Biochemist: The target is bacterial RNA polymerase subunit sigma-70: MEDNRIVDLYWTRNESAITETASKYGKYCYAIAYNILYNQEDADESVNDTYLSAWNAMPPHRPSILSSFLGKITRRISLKKWRDSHRDKRGGGEVSLALDELSECVPSNVMVEEEIIAAELSKELNLFIANLPTTERKVFLCRYWYLDSIEQISADFCFSNSKVKSMLHRTRAKLLSHLKKEGVV

The starting nanobody, numbered sequentially rather than by an antibody scheme, is: EVQLVESGGGLVQPGGSLRLSCAASGFTLDLYDMSWVRQAPGKGLEWIGRIEIRGRTNYNPSLESLVTISRDNSKNTLYLQMNSLRAEDTATYYCAREEFFIFFLGSRSGFGVWGQGTTVTVSS

Co-folded model of the target and the binder:
Amino acid sequence: MEDNRIVDLYWTRNESAITETASKYGKYCYAIAYNILYNQEDADESVNDTYLSAWNAMPPHRPSILSSFLGKITRRISLKKWRDSHRDKRGGGEVSLALDELSECVPSNVMVEEEIIAAELSKELNLFIANLPTTERKVFLCRYWYLDSIEQISADFCFSNSKVKSMLHRTRAKLLSHLKKEGVV
Amino acid sequence: EVQLVESGGGLVQPGGSLRLSCAASGFTLDLYDMSWVRQAPGKGLEWIGRIEIRGRTNYNPSLESLVTISRDNSKNTLYLQMNSLRAEDTATYYCAREEFFIFFLGSRSGFGVWGQGTTVTVSS
């Protein structure tokens, strides 16, 4: 079914809108949710919550690109579930420490208007990372993408804890300088 | 220029196995998280799995027992091994390079670079 016809089903309060959305976009929404949550049950829940949110938003919303609208909803719901899960777990201390370290150069929360800023930030981050020397790049990603502890990174690279901390500090400083030069922060 | 080219698709019988390849050019494969994604005829995209820069793999739980992702850094090539193939595995298979973002904080969904795809048909 074409997307405009699916949107029309939502606007006419026809419950088959949910069935048609699930048929066409269910796996797309699931892929987004699973990439954030890494848990099938939680991802399924996010997808179901996406359909409910779409049902309650249309009307009055009429998205020009239905897949983009559904993807944004799924991402928002999934990120909230991820944060709630990591906030409550004792192992979530490494996430909090890594976010504190980045807070000096990257905003920790991005609002609706910030979706454009977040896209530009992501673009500049990818350019910065692409130009890092290989070892600095891998250490940075282990800490801030995979959320490894300093101790784990030290063991993996055969570096002292002090050397890892110094490298991360210098790389964060380079990142802040890069983002300021490009006008993103 | 940055490119991904999939190959190894074709016709295979039910219960068979197939290995797909994804040749990367214009960038170093092991400096990015890389994914396989598929699209069955008339269906949406389905994420298959990822190989991380550090070599760890993550899989869609529904496919985990059927697939294995690997890479050969000397050939700058990503692989997808599929076993026990069924008719529902008929799809176009894509490799994709993931974009970096900080801890899911306002980042865009997924994949900045895609291949053109390779088609797998499972039928007797």
């Amino acid at each position: 079914m074409e997307d405009n016809r699916i949107v029309d089903l939502y606007w006419t309060r026809n419950e088959s809108a949910i069935t048609e959305t699930a048929s066409k976009y269910g796996k797309y929404c699931y892929a987004i949710a699973y990439n954030i949550l890494y848990n099938q049950e939680d991802a399924d829940e996010s997808v179901n919550d996406t359909y409910l949110s779409a049902w309650n938003a249309m009307p009055p919303h009429r998205p020009s690109i239905l897949s983009s609208f559904l993807g944004k909803i799924t991402r928002r719901i999934s990120l909230k579930k991820w944060r709630d899960s990591h906030r409550d777990k004792r192992g979530g201390g490494e996430v909090s420490l890594a976010l504190d370290e980045l807070s000096e150069c990257v905003p920790s929360n991005v609002m609706v208007e910030e979706e454009i800023i977040a896209a530009e930030l992501s673009k500049e981050l990818n350019l910065f990372i692409a130009n890092l020397p290989t070892t600095e790049r891998k250490v940075f990603l282990c800490r801030y993408w995979y959320l490894d502890s300093i101790e784990q990174i030290s063991a993996d690279f055969c570096f002292s804890n002090s050397k890892v901390k110094s490298m991360l500090h210098r790389t964060r400083a380079k990142l802040l300088s890069h983002l300021k030069k490009e006008g993103v922060v | 220029e940055v490119q991904l080219v999939e190959s190894g698709g074709g016709l295979v019988q039910p219960g068979g196995s197939l290995r797909l390849s994804c040749a990367a050019s214009g960038f170093t494969l092991d400096l990015y998280d890389m994914s396989w994604v598929r699209q069955a005829p008339g269906k949406g995209l389905e994420w298959i799995g990822r190989i991380e820069i550090r070599g760890r793999t993550n899989y869609n739980p529904s496919l985990e027992s059927l697939v294995t992702i690997s890479r050969d850094n000397s050939k700058n090539t990503l692989y997808l091994q599929m076993n026990s193939l069924r008719a529902e595995d008929t799809a176009t298979y894509y490799c994709a390079r993931e974009e970096f973002f900080i801890f899911f904080l306002g980042s865009r969904s997924g994949f900045g670079v895609w291949g053109q795809g390779t088609t797998v048909t499972v039928s007797s």

Structural biologist: Every structure and binding outcome here is a computational prediction, not a measurement.

Biochemist: The binder's Phe101, in CDR3, rests on target Trp145. Would the Phe101Asp variant bind less well than the starting design?

Structural biologist: No, it's predicted to bind better and becomes the running best. Asp101 only grazes target Arg75 and Trp145, but the pose shifts, settling binder Ile102 against target Phe140, Tyr144 and Trp145. That packing may help, as may a negative charge near Arg75.

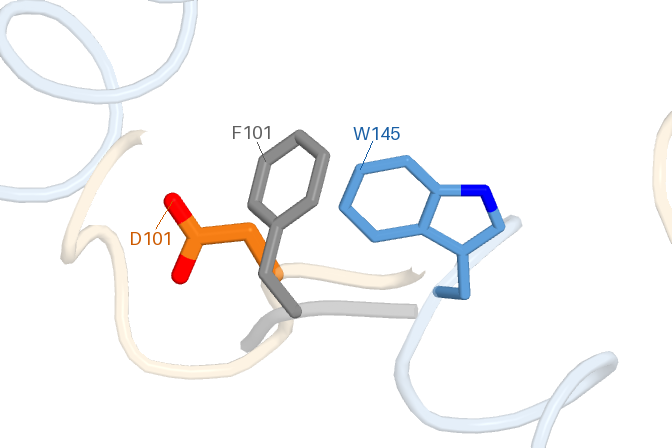
Phe101Asp beside target Trp145, with the old binder overlaid on the new pose, the old side chain gray, the new orange and the target blue. The close-ups each come from a single predicted structure, whose polar contacts are dashed; the text counts only contacts that most of the models share.

Biochemist: CDR3's Phe104 lies against target Arg76, Leu79 and Leu99. Is Phe104Gly predicted to be the better binder?

Structural biologist: Yes, predicted better, and it carries forward. Glycine makes little contact, but binder Ile102 gains a backbone hydrogen bond to target Arg75. Removing the ring probably lets the loop sit more comfortably.

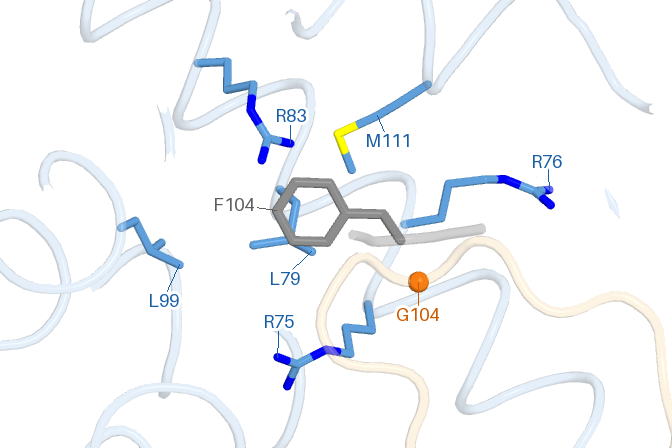
Phe104Gly among target Arg75, Arg76, Leu79 and Leu99.

Biochemist: Binder Asp101 now makes a backbone hydrogen bond to target Arg75 and touches Trp145. Asp101Tyr: good idea or bad idea for binding?

Structural biologist: Bad idea; predicted binding drops sharply, so aspartate stays. Tyrosine contacts both residues, but binder Ile102 loses its own contacts with them. The ring may displace its neighbor, and the negative charge is gone.

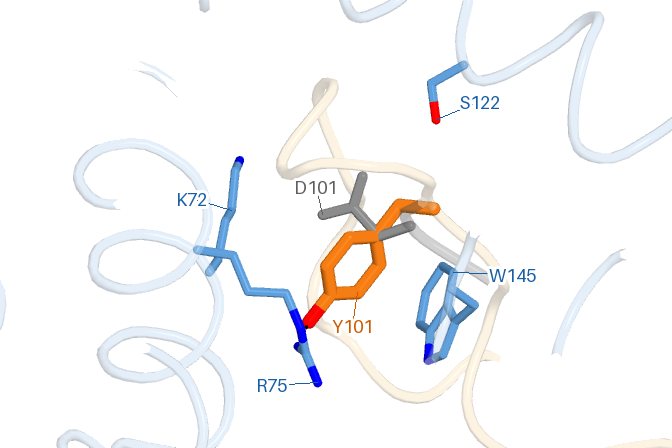
Asp101Tyr with target Lys72, Arg75 and Trp145.

Biochemist: CDR3's Leu105 contacts target Ala118 and Leu121. True or false: compared with the running best, Leu105Ile changes binding very little.

Structural biologist: True, as modelled, so leucine remains. Isoleucine reaches the same pair, suggesting this hydrophobic patch accepts either shape.

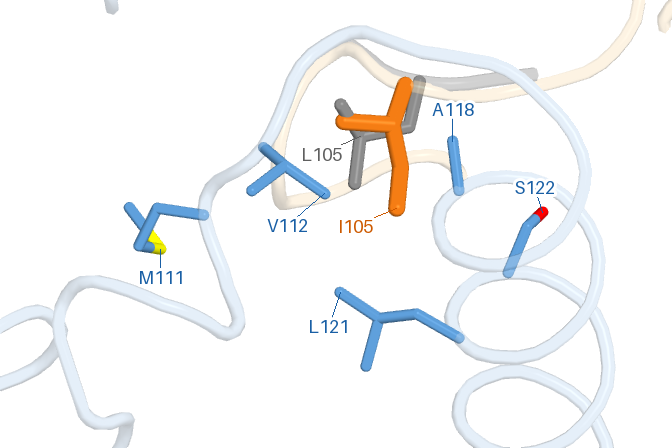
Leu105Ile near target Ala118 and Leu121.

Biochemist: CDR2's Asn58 has no lasting contact with the target. Assume Asn58Gln were introduced. Is binding predicted to drop?

Structural biologist: No, it's predicted to rise, making this the running best. Glutamine finds no steady partner either, so the contacts don't explain the gain.

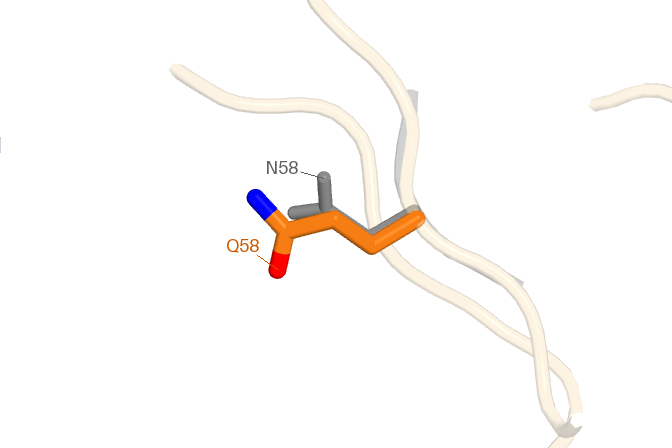
Asn58Gln, with no target residue close enough to draw.

Biochemist: CDR3's Arg108 forms a backbone hydrogen bond with target Lys72. Does Arg108Asp improve recognition of the target?

Structural biologist: Yes, predicted recognition improves, and the mutation is kept. Aspartate hydrogen-bonds to target His61 and nestles against it and Phe69. Shedding a long, positive side chain near Lys72 plausibly helps.

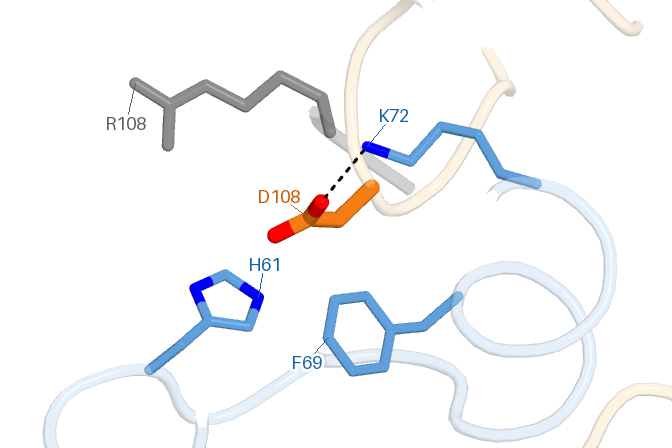
Arg108Asp with target His61, Phe69 and Lys72.

Biochemist: CDR3's Phe100 sits against target Ile129, Leu141 and Trp145, with a backbone hydrogen bond to Asn126. Would Phe100Asn bind less well than the running best?

Structural biologist: Yes, less well in the prediction. Of those contacts, asparagine keeps only Leu141. A small polar group seems poorly suited to this hydrophobic surface.

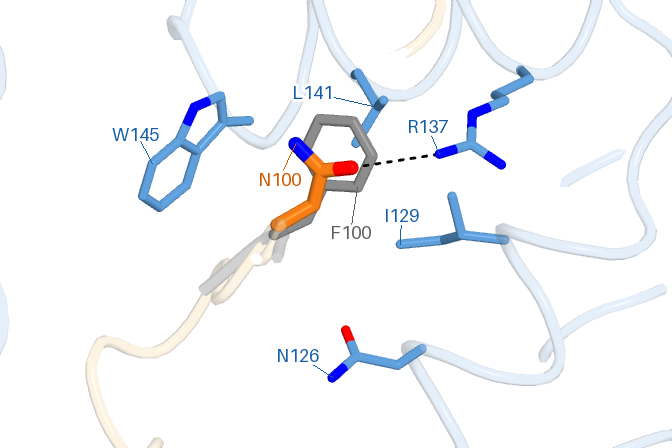
Phe100Asn amid target Asn126, Ile129, Leu141 and Trp145.

Biochemist: Is Phe100Leu, replacing the same ring on that surface, predicted to beat the running best?

Structural biologist: No, predicted worse. Leucine holds target Ile129 and Leu141 but loses Trp145 and the Asn126 bond. Hydrophobicity alone apparently can't replace the broad aromatic ring.

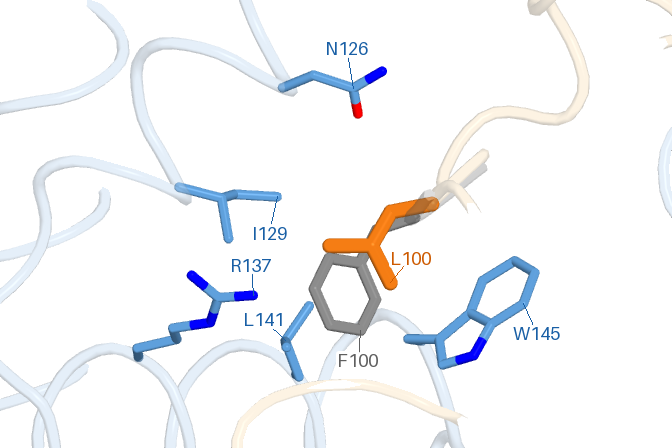
Phe100Leu amid target Ile129, Leu141 and Trp145.

Biochemist: Binder Asp108 bonds to target His61 and leans on Phe69. Asp108Gln: good idea or bad?

Structural biologist: Neither, really. Predicted binding holds steady, and aspartate stays. Glutamine keeps the His61 hydrogen bond without the packing. The earlier gain may therefore owe more to removing arginine than to adding negative charge.

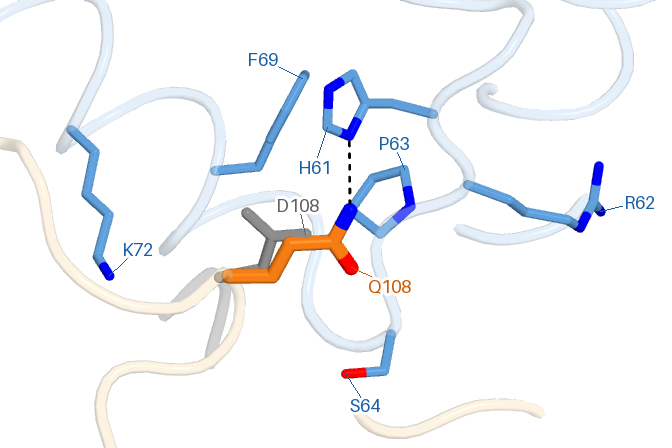
Asp108Gln near target His61, Phe69 and Lys72.

Biochemist: CDR3's Ser107 just brushes target Lys72. True or false: Ser107Asp changes binding very little.

Structural biologist: True, by prediction, so serine remains. Asp107 makes a backbone hydrogen bond to Lys72, while the binder's framework Lys43 loses its salt bridge to target Glu2. The two may offset each other.

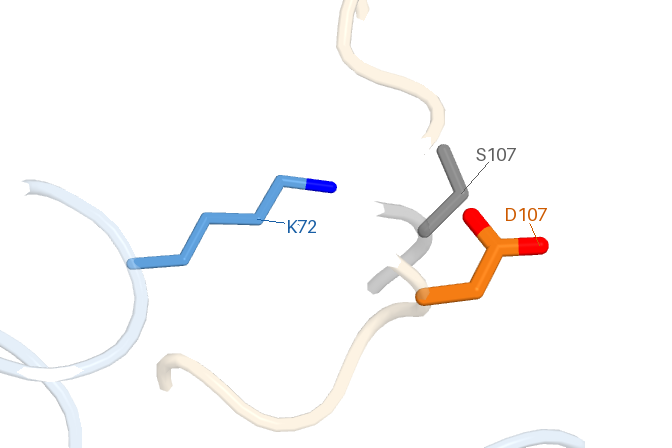
Ser107Asp beside target Lys72.

Biochemist: CDR3's Ile102 fits against target Leu125, Phe140, Tyr144 and Trp145, with a backbone bond to Arg75. Assuming Ile102Ala, is binding predicted to drop?

Structural biologist: Yes, predicted to drop steeply. Alanine only skims target Ser122, Leu125 and Trp145, and binder Phe100 also loses touch with Trp145. A methyl group is probably too small to anchor the loop here.

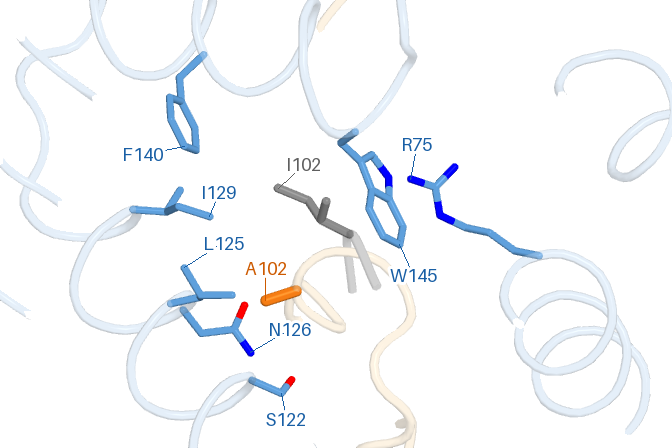
Ile102Ala with target Arg75, Leu125, Phe140 and Trp145.

Biochemist: Back to binder Phe100, on target Ile129, Leu141 and Trp145. Does Phe100Gln confer improved recognition?

Structural biologist: No, computed recognition worsens. Glutamine and binder Tyr32 both gain hydrogen bonds to target Arg137, but of the ring's packing partners only Leu141 remains. The polar gains apparently don't repay that loss, so phenylalanine stays.

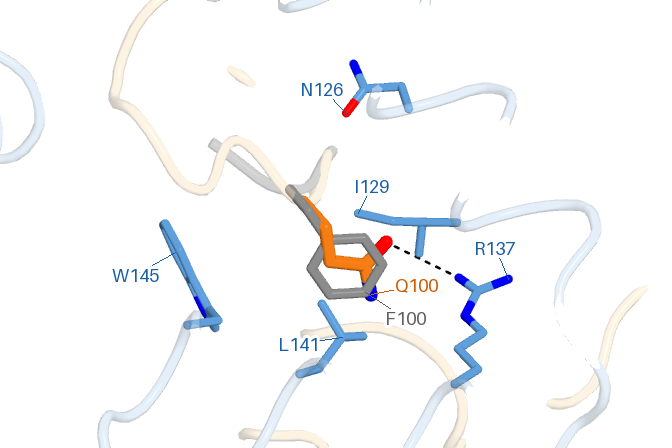
Phe100Gln amid target Ile129, Arg137, Leu141 and Trp145.

Biochemist: Binder Gly104 now has a backbone hydrogen bond to target Arg76. Would Gly104Ala bind less well than the running best?

Structural biologist: No, it's expected to bind about as well, and glycine is retained. Alanine keeps the bond and touches target Lys72, Arg75 and Arg76, though some other loop contacts fade. There seems to be room for a methyl where a ring is unfavorable.

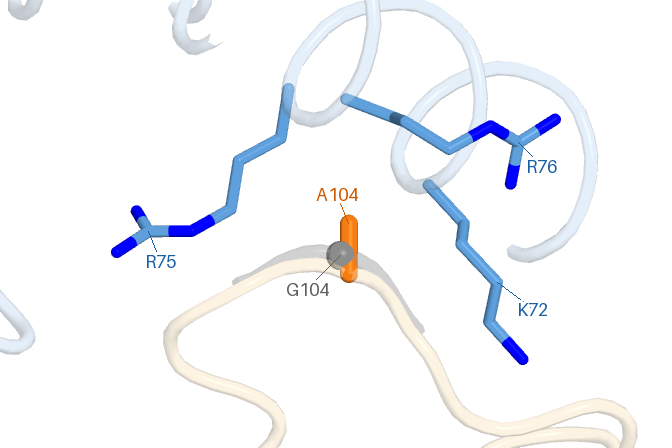
Gly104Ala against target Lys72, Arg75 and Arg76.

Biochemist: Binder Asp101 still contacts target Arg75 and Trp145. Is Asp101Thr predicted to be the better binder?

Structural biologist: No, predicted far worse. Threonine makes only glancing contacts, and binder Ile102 slips off target Tyr144. Since small threonine and both aromatics trail aspartate, bulk alone can't be the reason; negative charge near target Lys72 and Arg75 probably matters.

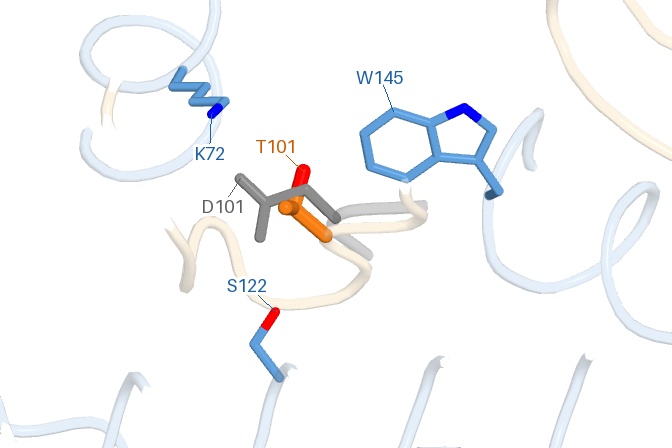
Asp101Thr with target Lys72, Ser122 and Trp145.

Biochemist: CDR3's Gly106 makes a backbone hydrogen bond to target Lys72. Gly106Ser: good idea or bad?

Structural biologist: Neither; modelled binding stays level, so glycine remains. The backbone bond switches to target Arg76, while binder Asp101 and Asp108 lose their bonds to target Arg75 and His61, respectively. Those bonds appear dispensable here.

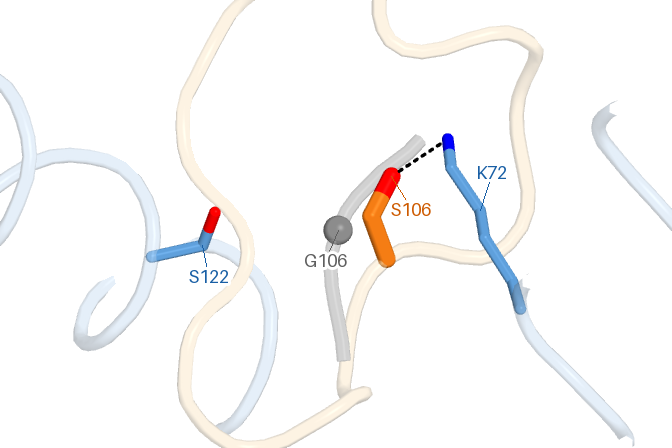
Gly106Ser near target Lys72 and Ser122.

Biochemist: True or false: Gly106Thr, replacing that same glycine bonded to target Lys72, changes binding very little.

Structural biologist: True, as predicted binding is comparable, and it isn't adopted. Threonine hydrogen-bonds to Lys72 and binder Asp101 gains a salt bridge to it, perhaps balancing lost bonds to target Arg75 and His61.

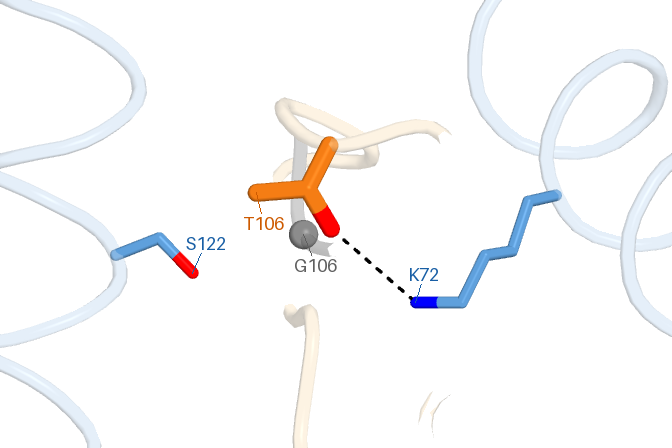
Gly106Thr near target Lys72 and Ser122.

Biochemist: Which design is best overall?

Structural biologist: The one combining Asn58Gln, Phe101Asp, Phe104Gly and Arg108Asp, predicted to bind far better than the start: EVQLVESGGGLVQPGGSLRLSCAASGFTLDLYDMSWVRQAPGKGLEWIGRIEIRGRTQYNPSLESLVTISRDNSKNTLYLQMNSLRAEDTATYYCAREEFDIFGLGSDSGFGVWGQGTTVTVSS

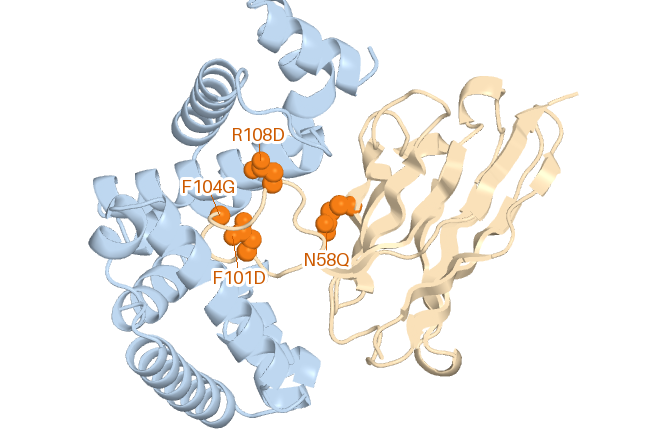
The whole final complex, with the target pale blue, the binder pale orange and the mutated side chains as orange spheres.

Biochemist: What does this target want from a binder?

Structural biologist: The predictions favor a CDR3 anchored on the hydrophobic surface around target Trp145, with an aromatic ring at binder position 100, aspartate at 101 and a substantial hydrophobic side chain, such as isoleucine, at 102. They prefer a small residue at 104, aspartate or glutamine at 108 and, for unclear reasons, glutamine at 58. Positions 105 to 107 tolerate the modest changes tried.

In the confidently modelled final interface, CDR1 and CDR2 also engage target Lys138 and Tyr146, binder Phe103 meets target Leu121 and Leu125, and the framework covers target Ile65, though no variant tests those contacts directly. The predictions argue against shrinking the anchors at 100 and 102, trading their packing for hydrogen bonds, removing the charge at 101, or placing a bulky ring at 104 or arginine at 108.